# Substitutions in a minibinder against octanoyltransferase

The starting design is an 85-residue minibinder that lays two helices against octanoyltransferase from Enterobacteriaceae. Nothing here is measured: all structures and effects on binding are computed.

Target sequence: MLNNIGLVIRQLDLQPYERVALAMHSFTDKRHAASDDEIWLVQHPQVFTNGQAGNNAPALQTSSIPMIKTDRGGKLTFHGPGQQIIYILLDLRRRRLGVRDLVTLLESMIIATLANFSISAHARANAPGVYVGADKICSIGLRIYKGCSLHGLALNVAMDLSPFLLISPCGYAGLRMTQVKDLSPGTGIDDVIPVLLAKCRQQLETTASEIQDWDPLQYGV

Starting design: NDDEEDEEKIIDLKIEYETMIYDINLTIFAIGEDIAALAKADGELAEALIKEIEELVKQLEKQIEDFEEFLEFMVKELKKIAKRR

This is the structural model for those sequences.
Amino acid sequence: MLNNIGLVIRQLDLQPYERVALAMHSFTDKRHAASDDEIWLVQHPQVFTNGQAGNNAPALQTSSIPMIKTDRGGKLTFHGPGQQIIYILLDLRRRRLGVRDLVTLLESMIIATLANFSISAHARANAPGVYVGADKICSIGLRIYKGCSLHGLALNVAMDLSPFLLISPCGYAGLRMTQVKDLSPGTGIDDVIPVLLAKCRQQLETTASEIQDWDPLQYGV
Amino acid sequence: NDDEEDEEKIIDLKIEYETMIYDINLTIFAIGEDIAALAKADGELAEALIKEIEELVKQLEKQIEDFEEFLEFMVKELKKIAKRR
Repeated sequence: MLNNIGLVIRQLDLQPYERVALAMHSFTDKRHAASDDEIWLVQHPQVFTNGQAGNNAPALQTSSIPMIKTDRGGKLTFHGPGQQIIYILLDLRRRRLGVRDLVTLLESMIIATLANFSISAHARANAPGVYVGADKICSIGLRIYKGCSLHGLALNVAMDLSPFLLISPCGYAGLRMTQVKDLSPGTGIDDVIPVLLAKCRQQLETTASEIQDWDPLQYGV
Repeated sequence: NDDEEDEEKIIDLKIEYETMIYDINLTIFAIGEDIAALAKADGELAEALIKEIEELVKQLEKQIEDFEEFLEFMVKELKKIAKRR
């Protein structure tokens, strides 16, 4: 039995959501016991995604932003440029890691990252994600398929937050979103990524993985 | 061997158990969010929220049925392992 767990970190840059979602499923369908775990760093063009806990979401106002049904856990959310997404593709059986443990690990990783920018954040019981006061700064949505995780986290760094208001039932009545830039002025994605990756490597116990390119042809997308 | 297979099965059962609880908790949280939003809504928005709550309750009922079925299966599998030890 192989006890070495490799981790590959890939930089996807800006990619269409559906392309990456298909690639995640292709990777998970083809992986086996000896496959390395992977983390994908990605941003998406503006998109609403409706997860497995979302049904007929309340009617959106007229918007040119596409809406896509997805198999992620959770309800309707928004992605756009300036939101740093990390897709977390781990074999939980091999790591002996439950989904609750993974959520806690991801929350701790983000809290530690934000602390580097003097942002005091916390997690909430039974509500995956990271919060500053009452405002959400990082969304966490996972799916476990064949004992492997899919999807991951979305950290709001320097983005247009206004589309989140379109998916809140009463505008300001729902959960408010915040971002790193609003709490640490002058901080952008390029400042956050190195700190975030250092915390990812620390939490997932890898020290040697070089960031690799992402090739959609490997996943048929 | 049988001991290694039993350990792998226990790990698989634990992962499925925790995954089902995670999914149930997400549905419960989503219902709670909609209830809180409904308290501040009227008209078409209130009607849409009620419909969404109804669908989430149906989803939760199915998830609970599936979880009960899984628990029965899990206990049977754990009993088989206990007999071998």

Along binder helix 1, Glu7 pairs with target Arg96, while Ile11, Ile15 and Thr19 cover target Leu92, Arg93, Arg96 and Ile144. Tyr22 rests on target Val99 and Val103, and Leu26 and Phe29 meet the target loop containing Ala127 and Pro128. Asp34 and, from helix 2, Glu52 both form salt bridges with target Lys75. Helix 2 also reaches the target loops around Ala53 and Pro169. This design is the first lead, and all substitutions are in the binder.

1. The Tyr22Thr and Gln59Ser variant is set against the starting design, and its predicted binding is far inferior. In the lead, Tyr22 covers target Val99 and Val103 and hydrogen-bonds to the backbone of target Leu142, while Gln59 bonds to the backbone of target Gln52. The shorter side chains may fail to reach these partners, but the variant cannot be placed reliably, so its contacts are unknown.

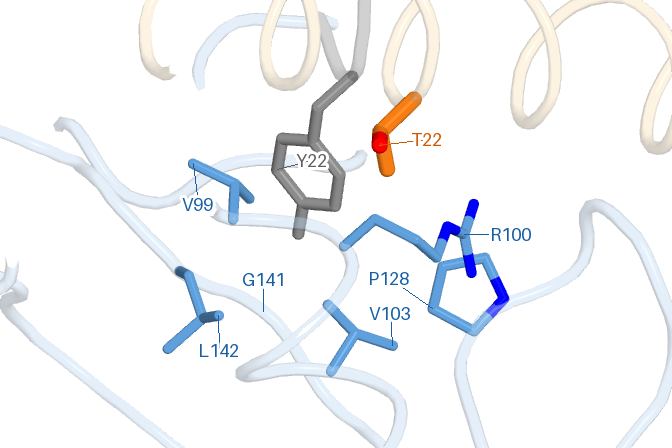
Tyr22Thr beside target Val99, Val103 and Leu142, with the old side chain gray, the new one orange and target residues blue. Only one of the repeated predictions is pictured each time, with dashes for its possible hydrogen bonds; the text follows the consensus of the predictions, so the two can differ.

2. Provided Asp2Gln and Ala30Tyr are present, the binder's hold on the target is predicted to tighten. Ala30 touches only target Lys75, whereas the tyrosine also spreads over target Ala53 and Gly74, although binder Leu26 loses target Gly73. Position 2 has no lasting contact in either form, so the ring's wider coverage is the likelier cause. Both substitutions are carried forward.

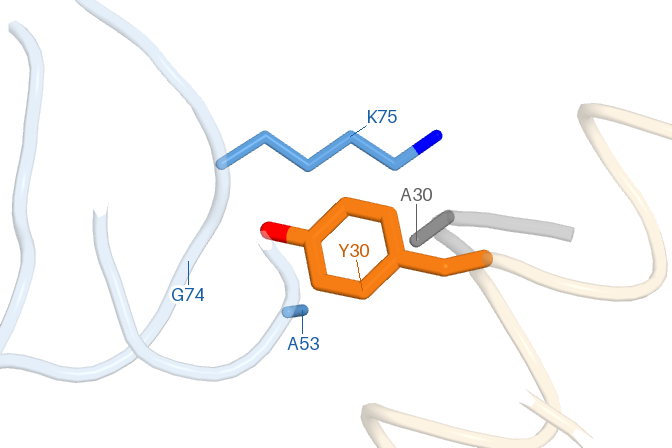
Ala30Tyr with target Ala53, Gly74 and Lys75.

3. Where Tyr22Lys and Leu56Gln are made, computed affinity falls steeply. In the current lead, Tyr22 lies against target Val99, Val103 and Pro128, and Leu56 against target Ala53. No dependable model of the new complex emerges. Charged or polar groups plausibly suit these nonpolar surfaces poorly, but the two effects cannot be separated.

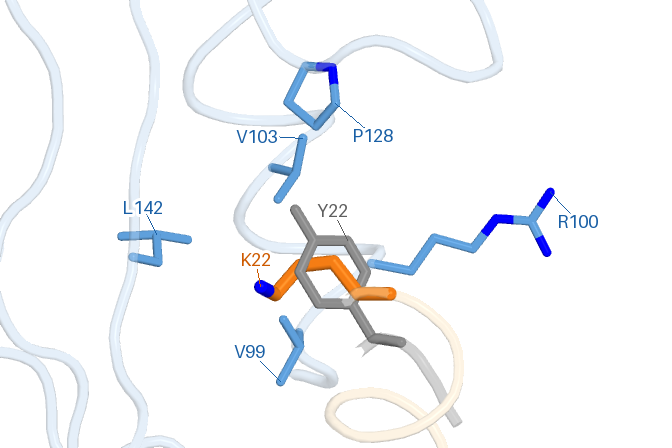
Tyr22Lys with target Val99, Arg100, Val103 and Pro128.

4. Next to the current lead, the Leu45Tyr and Leu56Ile variant is predicted to bind worse. Position 45 trades target Cys170 for Pro58 and Pro169, Ile56 only grazes target Ala53, and binder Glu52 leaves target Asn55. Either the bulky ring or the altered branching at 56 may unsettle helix 2.

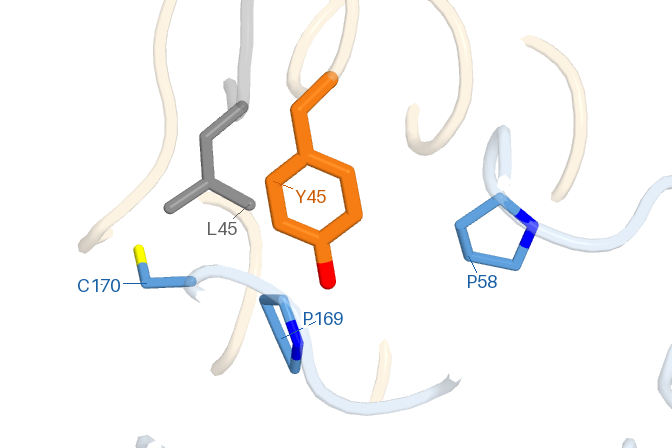
Leu45Tyr with target Pro58, Pro169 and Cys170.

5. The Leu26Phe and Tyr30Phe variant is set against the current lead, and its modelled binding is far inferior. Phe26 keeps target Pro128 and adds Gly73 and Gly74, Phe30 retains the tyrosine's partners, and binder Phe29 loses target Asn126. These contacts hardly explain so large a drop. Crowding at 26 and the missing hydroxyl at 30 are both possible causes.

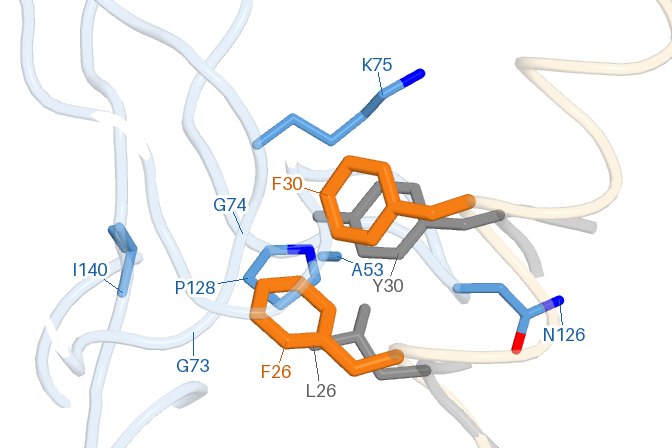
Leu26Phe and Tyr30Phe with target Ala53, Gly73, Gly74, Lys75 and Pro128.

6. With Tyr30Asn and Leu56Val present, the binder's hold is expected to loosen greatly. Asn30 keeps target Lys75 but gives up Ala53 and Gly74, and Val56 no longer holds target Ala53. Binder Glu52 also parts from target Asn55. Both side chains shrink, which probably leaves these target loops poorly covered.

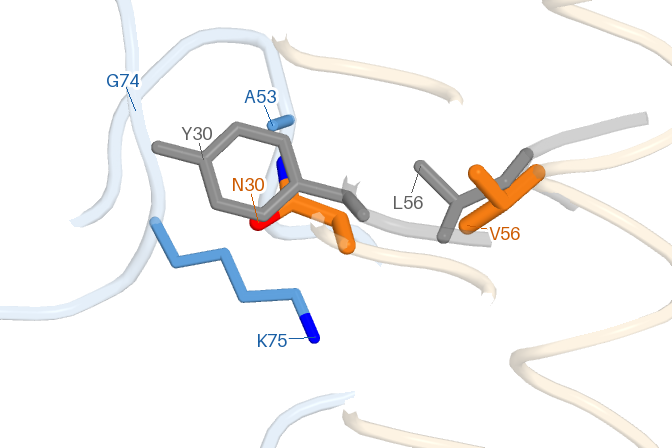
Tyr30Asn and Leu56Val with target Ala53, Gly74 and Lys75.

7. Where Ile15Leu and Asp34Trp are made, predicted affinity slips. Leu15 stays on target Leu92 but exchanges target Arg93 for Gly147. Trp34 leans on target Lys75 and Pro169, without the charge that lets aspartate pair with the lysine. The lost salt bridge, the changed shape at 15, or both may be responsible.

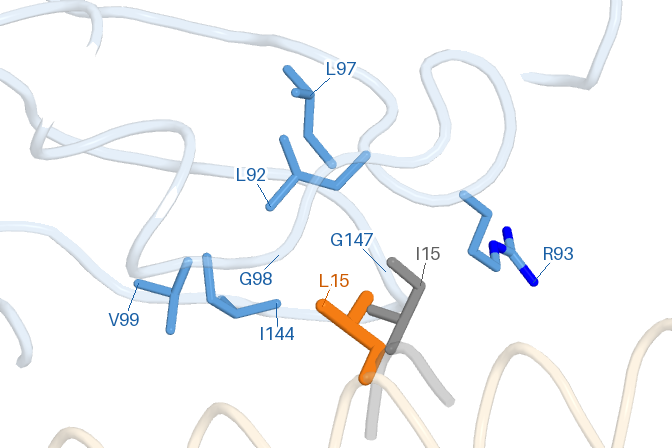
Ile15Leu with target Leu92, Arg93 and Gly147.

8. Next to the current lead, the Glu52Asp and Glu55His variant is predicted to bind better. Asp52 preserves the salt bridge to target Lys75 while releasing target Asn55. Glu55 has no stable partner, but His55 lies against target Gly54 and Asn55 and hydrogen-bonds to the target backbone at Ala53 and Gly54. A flat, polar ring suits exposed loop backbone, which may explain the gain. Both substitutions join the lead.

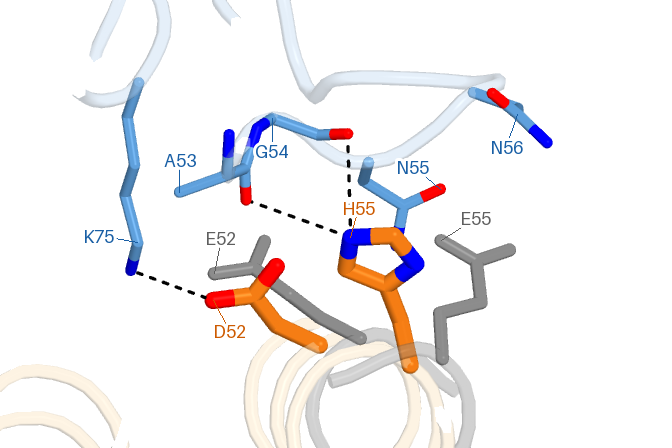
Glu52Asp and Glu55His with target Ala53, Gly54, Asn55 and Lys75.

9. The Ile15Tyr and Lys51Asn variant is compared with the current lead, and its computed binding proves far inferior. Position 51 only brushes target Asn55 either way. Tyr15 adds target Ile144 and Gly147 to the existing partners, but binder Glu7 loses its salt bridge to target Arg96, and Ile11 loses target Arg93. The larger ring may push this end of helix 1 away.

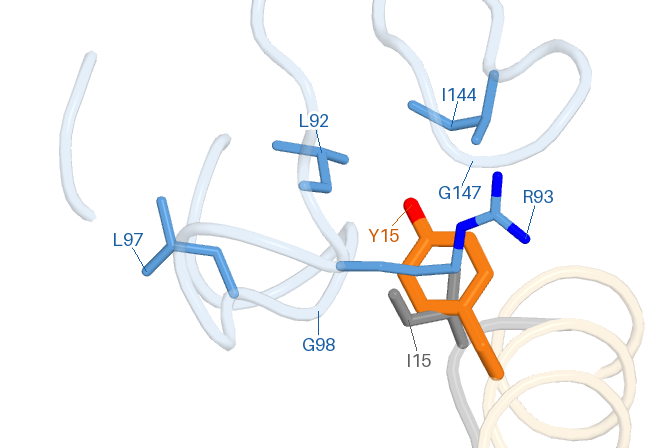
Ile15Tyr with target Leu92, Arg93, Ile144 and Gly147.

10. Provided Asp66Glu and Glu72Lys are present, the modelled hold stays about the same. Neither position engages the target steadily before or after, which probably explains why even a charge reversal is tolerated. The lead is unchanged.

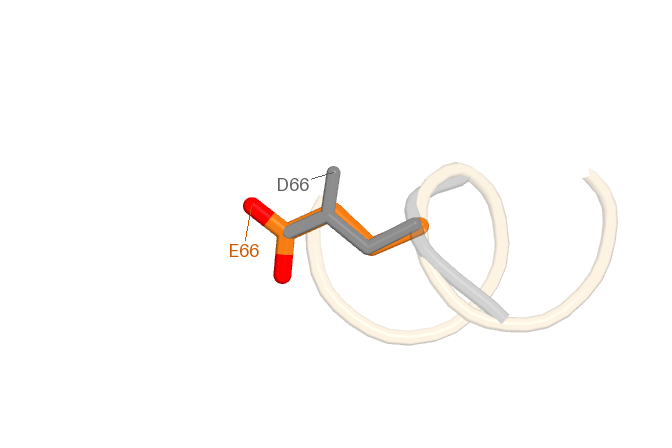
Asp66Glu, with no target residue near enough to be drawn.

11. Where Glu44Arg and Leu45Val are made, predicted affinity is roughly preserved. Position 44 has no regular partner in either form. Leu45 rests on target Tyr172 in the current lead, while Val45 merely skims target Pro169, suggesting that the leucine's packing contributes little. Neither substitution is kept.

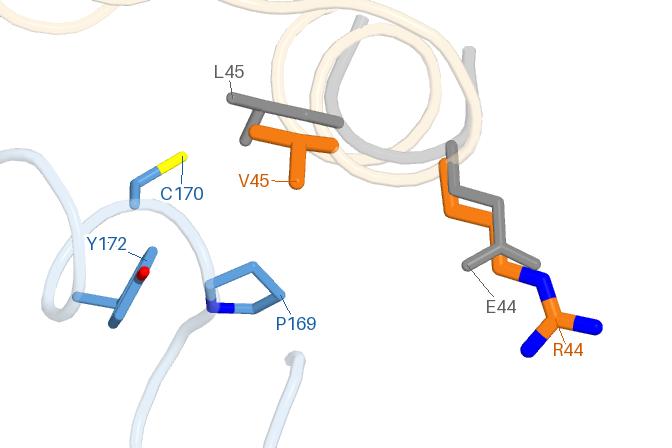
Glu44Arg and Leu45Val with target Pro169, Cys170 and Tyr172.

12. Next to the current lead, the Glu7Ile and Asp34Asn variant binds worse in the model. Ile7 gives up the salt bridge to target Arg96, and Asn34 replaces the one to target Lys75 with a hydrogen bond. Binder His55 also loses its bond to the backbone of target Ala53. Charge pairing appears to matter, though the cost cannot be assigned to either acid alone.

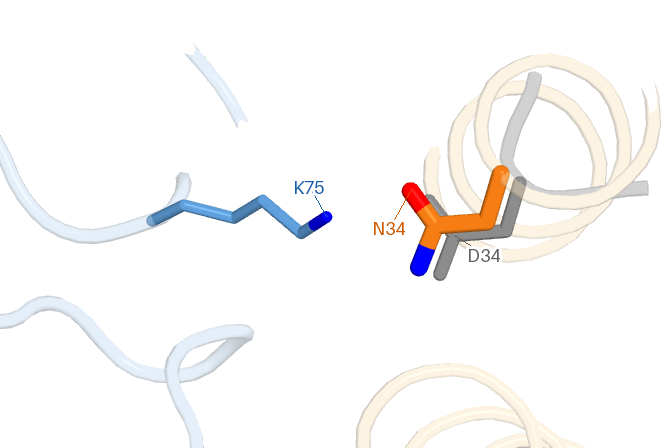
Asp34Asn with target Lys75.

13. The Asn25Asp and Gln59Leu variant is set against the current lead, and its predicted binding is superior. Asn25 has no lasting contact, whereas Asp25 forms a salt bridge with target Arg100. Leu59 gives up the hydrogen bond to the backbone of target Gln52 and settles on target Ala53. The new charge pair and the nonpolar contact may each help, and both substitutions are carried forward.

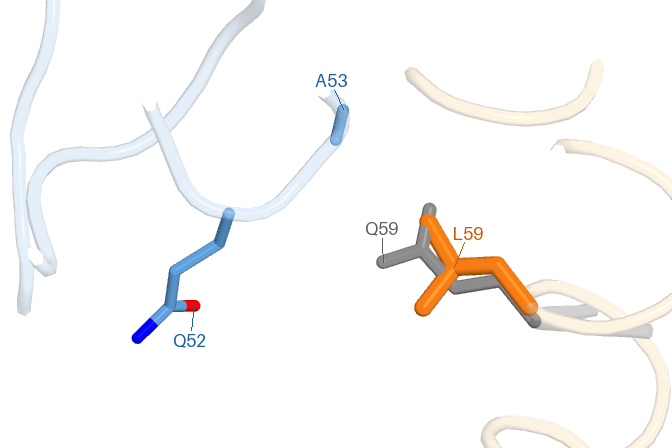
Gln59Leu with target Gln52 and Ala53.

14. With Ile15Asp and Tyr30Asn present, the binder's hold is predicted to loosen sharply. Asp15 leaves target Leu92 and scarcely reaches target Arg93, while Asn30 again retains only target Lys75. Binder Ile11 loses target Arg93 and Arg96, and Tyr22 loses target Pro128. A new hydrogen bond from Asp52 to target Asn55 apparently cannot offset so much lost packing along helix 1.

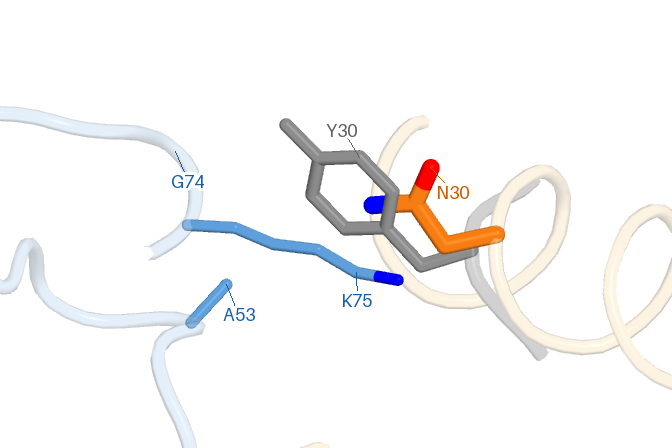
Tyr30Asn with target Ala53, Gly74 and Lys75.

15. Where Ile11Met and Leu45Ser are made, computed affinity is essentially preserved. Met11 lies along target Arg93 and Arg96, as isoleucine does. Ser45 trades target Pro169 and Tyr172 for contact with target Cys170, including a hydrogen bond to its backbone. These look like even exchanges, and the current lead stands.

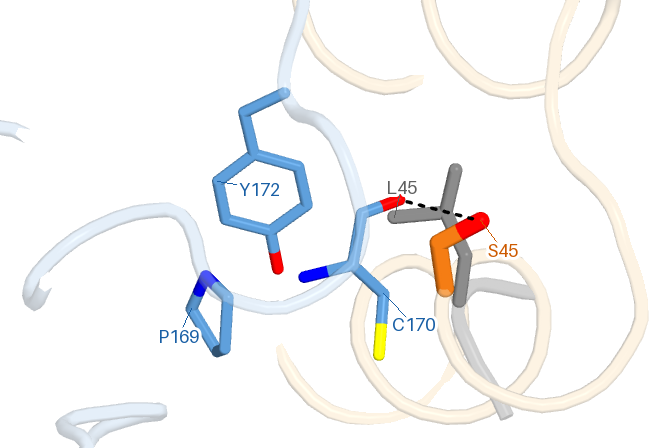
Leu45Ser with target Pro169, Cys170 and Tyr172.

16. Next to the current lead, the Tyr22Val and Phe29Trp variant is predicted to bind far worse. Val22 meets target Val99 and Arg100 but loses Val103 and Pro128, and Trp29 keeps target Ala127 but loses Asn126. Binder Ile11 and Leu26 also part from target Arg96 and Pro128, respectively. Valine probably cannot fill the tyrosine's space, though the larger ring at 29 may share the blame.

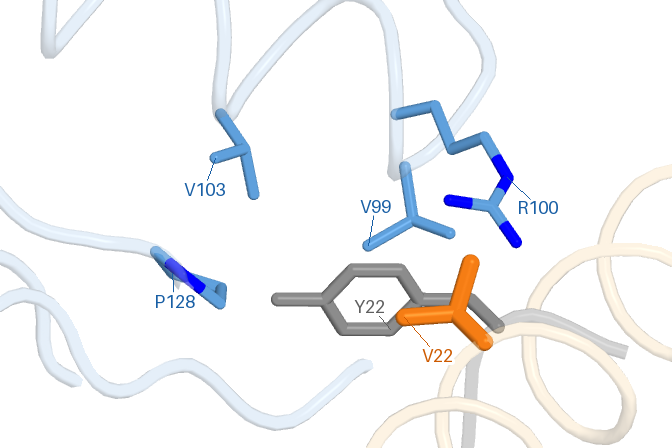
Tyr22Val with target Val99, Arg100, Val103 and Pro128.

The best design is variant 13, which carries Asp2Gln, Asn25Asp, Ala30Tyr, Glu52Asp, Glu55His and Gln59Leu. Its interface is modelled with confidence, and it is predicted to bind far better than the starting design.

Final design: NQDEEDEEKIIDLKIEYETMIYDIDLTIFYIGEDIAALAKADGELAEALIKDIEHLVKLLEKQIEDFEEFLEFMVKELKKIAKRR

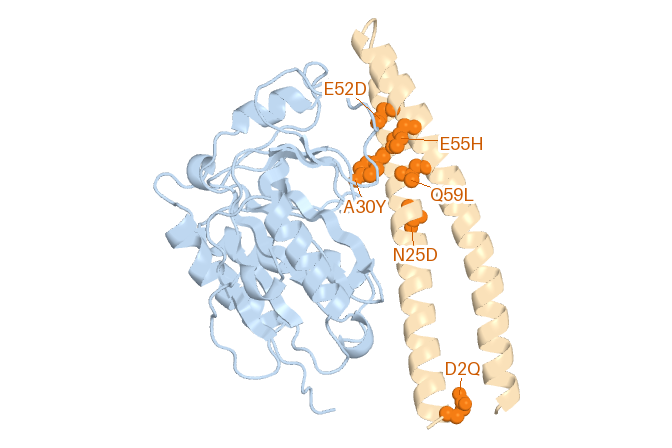
The final complex, with the target pale blue, the binder pale orange and side chains that differ from the start as orange spheres.

Against this target, the predictions favor a row of closely fitting side chains on binder helix 1: isoleucine at 15 against target Leu92 and Arg93, tyrosine at 22 on target Val99, Val103 and Pro128, and tyrosine at 30 across target Ala53, Gly74 and Lys75. They also favor acids facing the target's positive charges, with Asp25 at target Arg100 and both Asp34 and Asp52 at target Lys75. On helix 2, the preferred design offers histidine at 55 to the backbone of target Ala53 and Gly54, with leucines at 56 and 59 for nonpolar packing.

Substitutions come in pairs throughout, so each single-position preference is an inference. The predictions tolerate methionine at 11, smaller residues at 45 and the changes tried at 44, 66 and 72. They disfavor variants that remove the ring at 22, replace Tyr30 or Leu56, reshape or charge position 15, neutralize Asp34, or put larger aromatic side chains at 26, 29 or 45.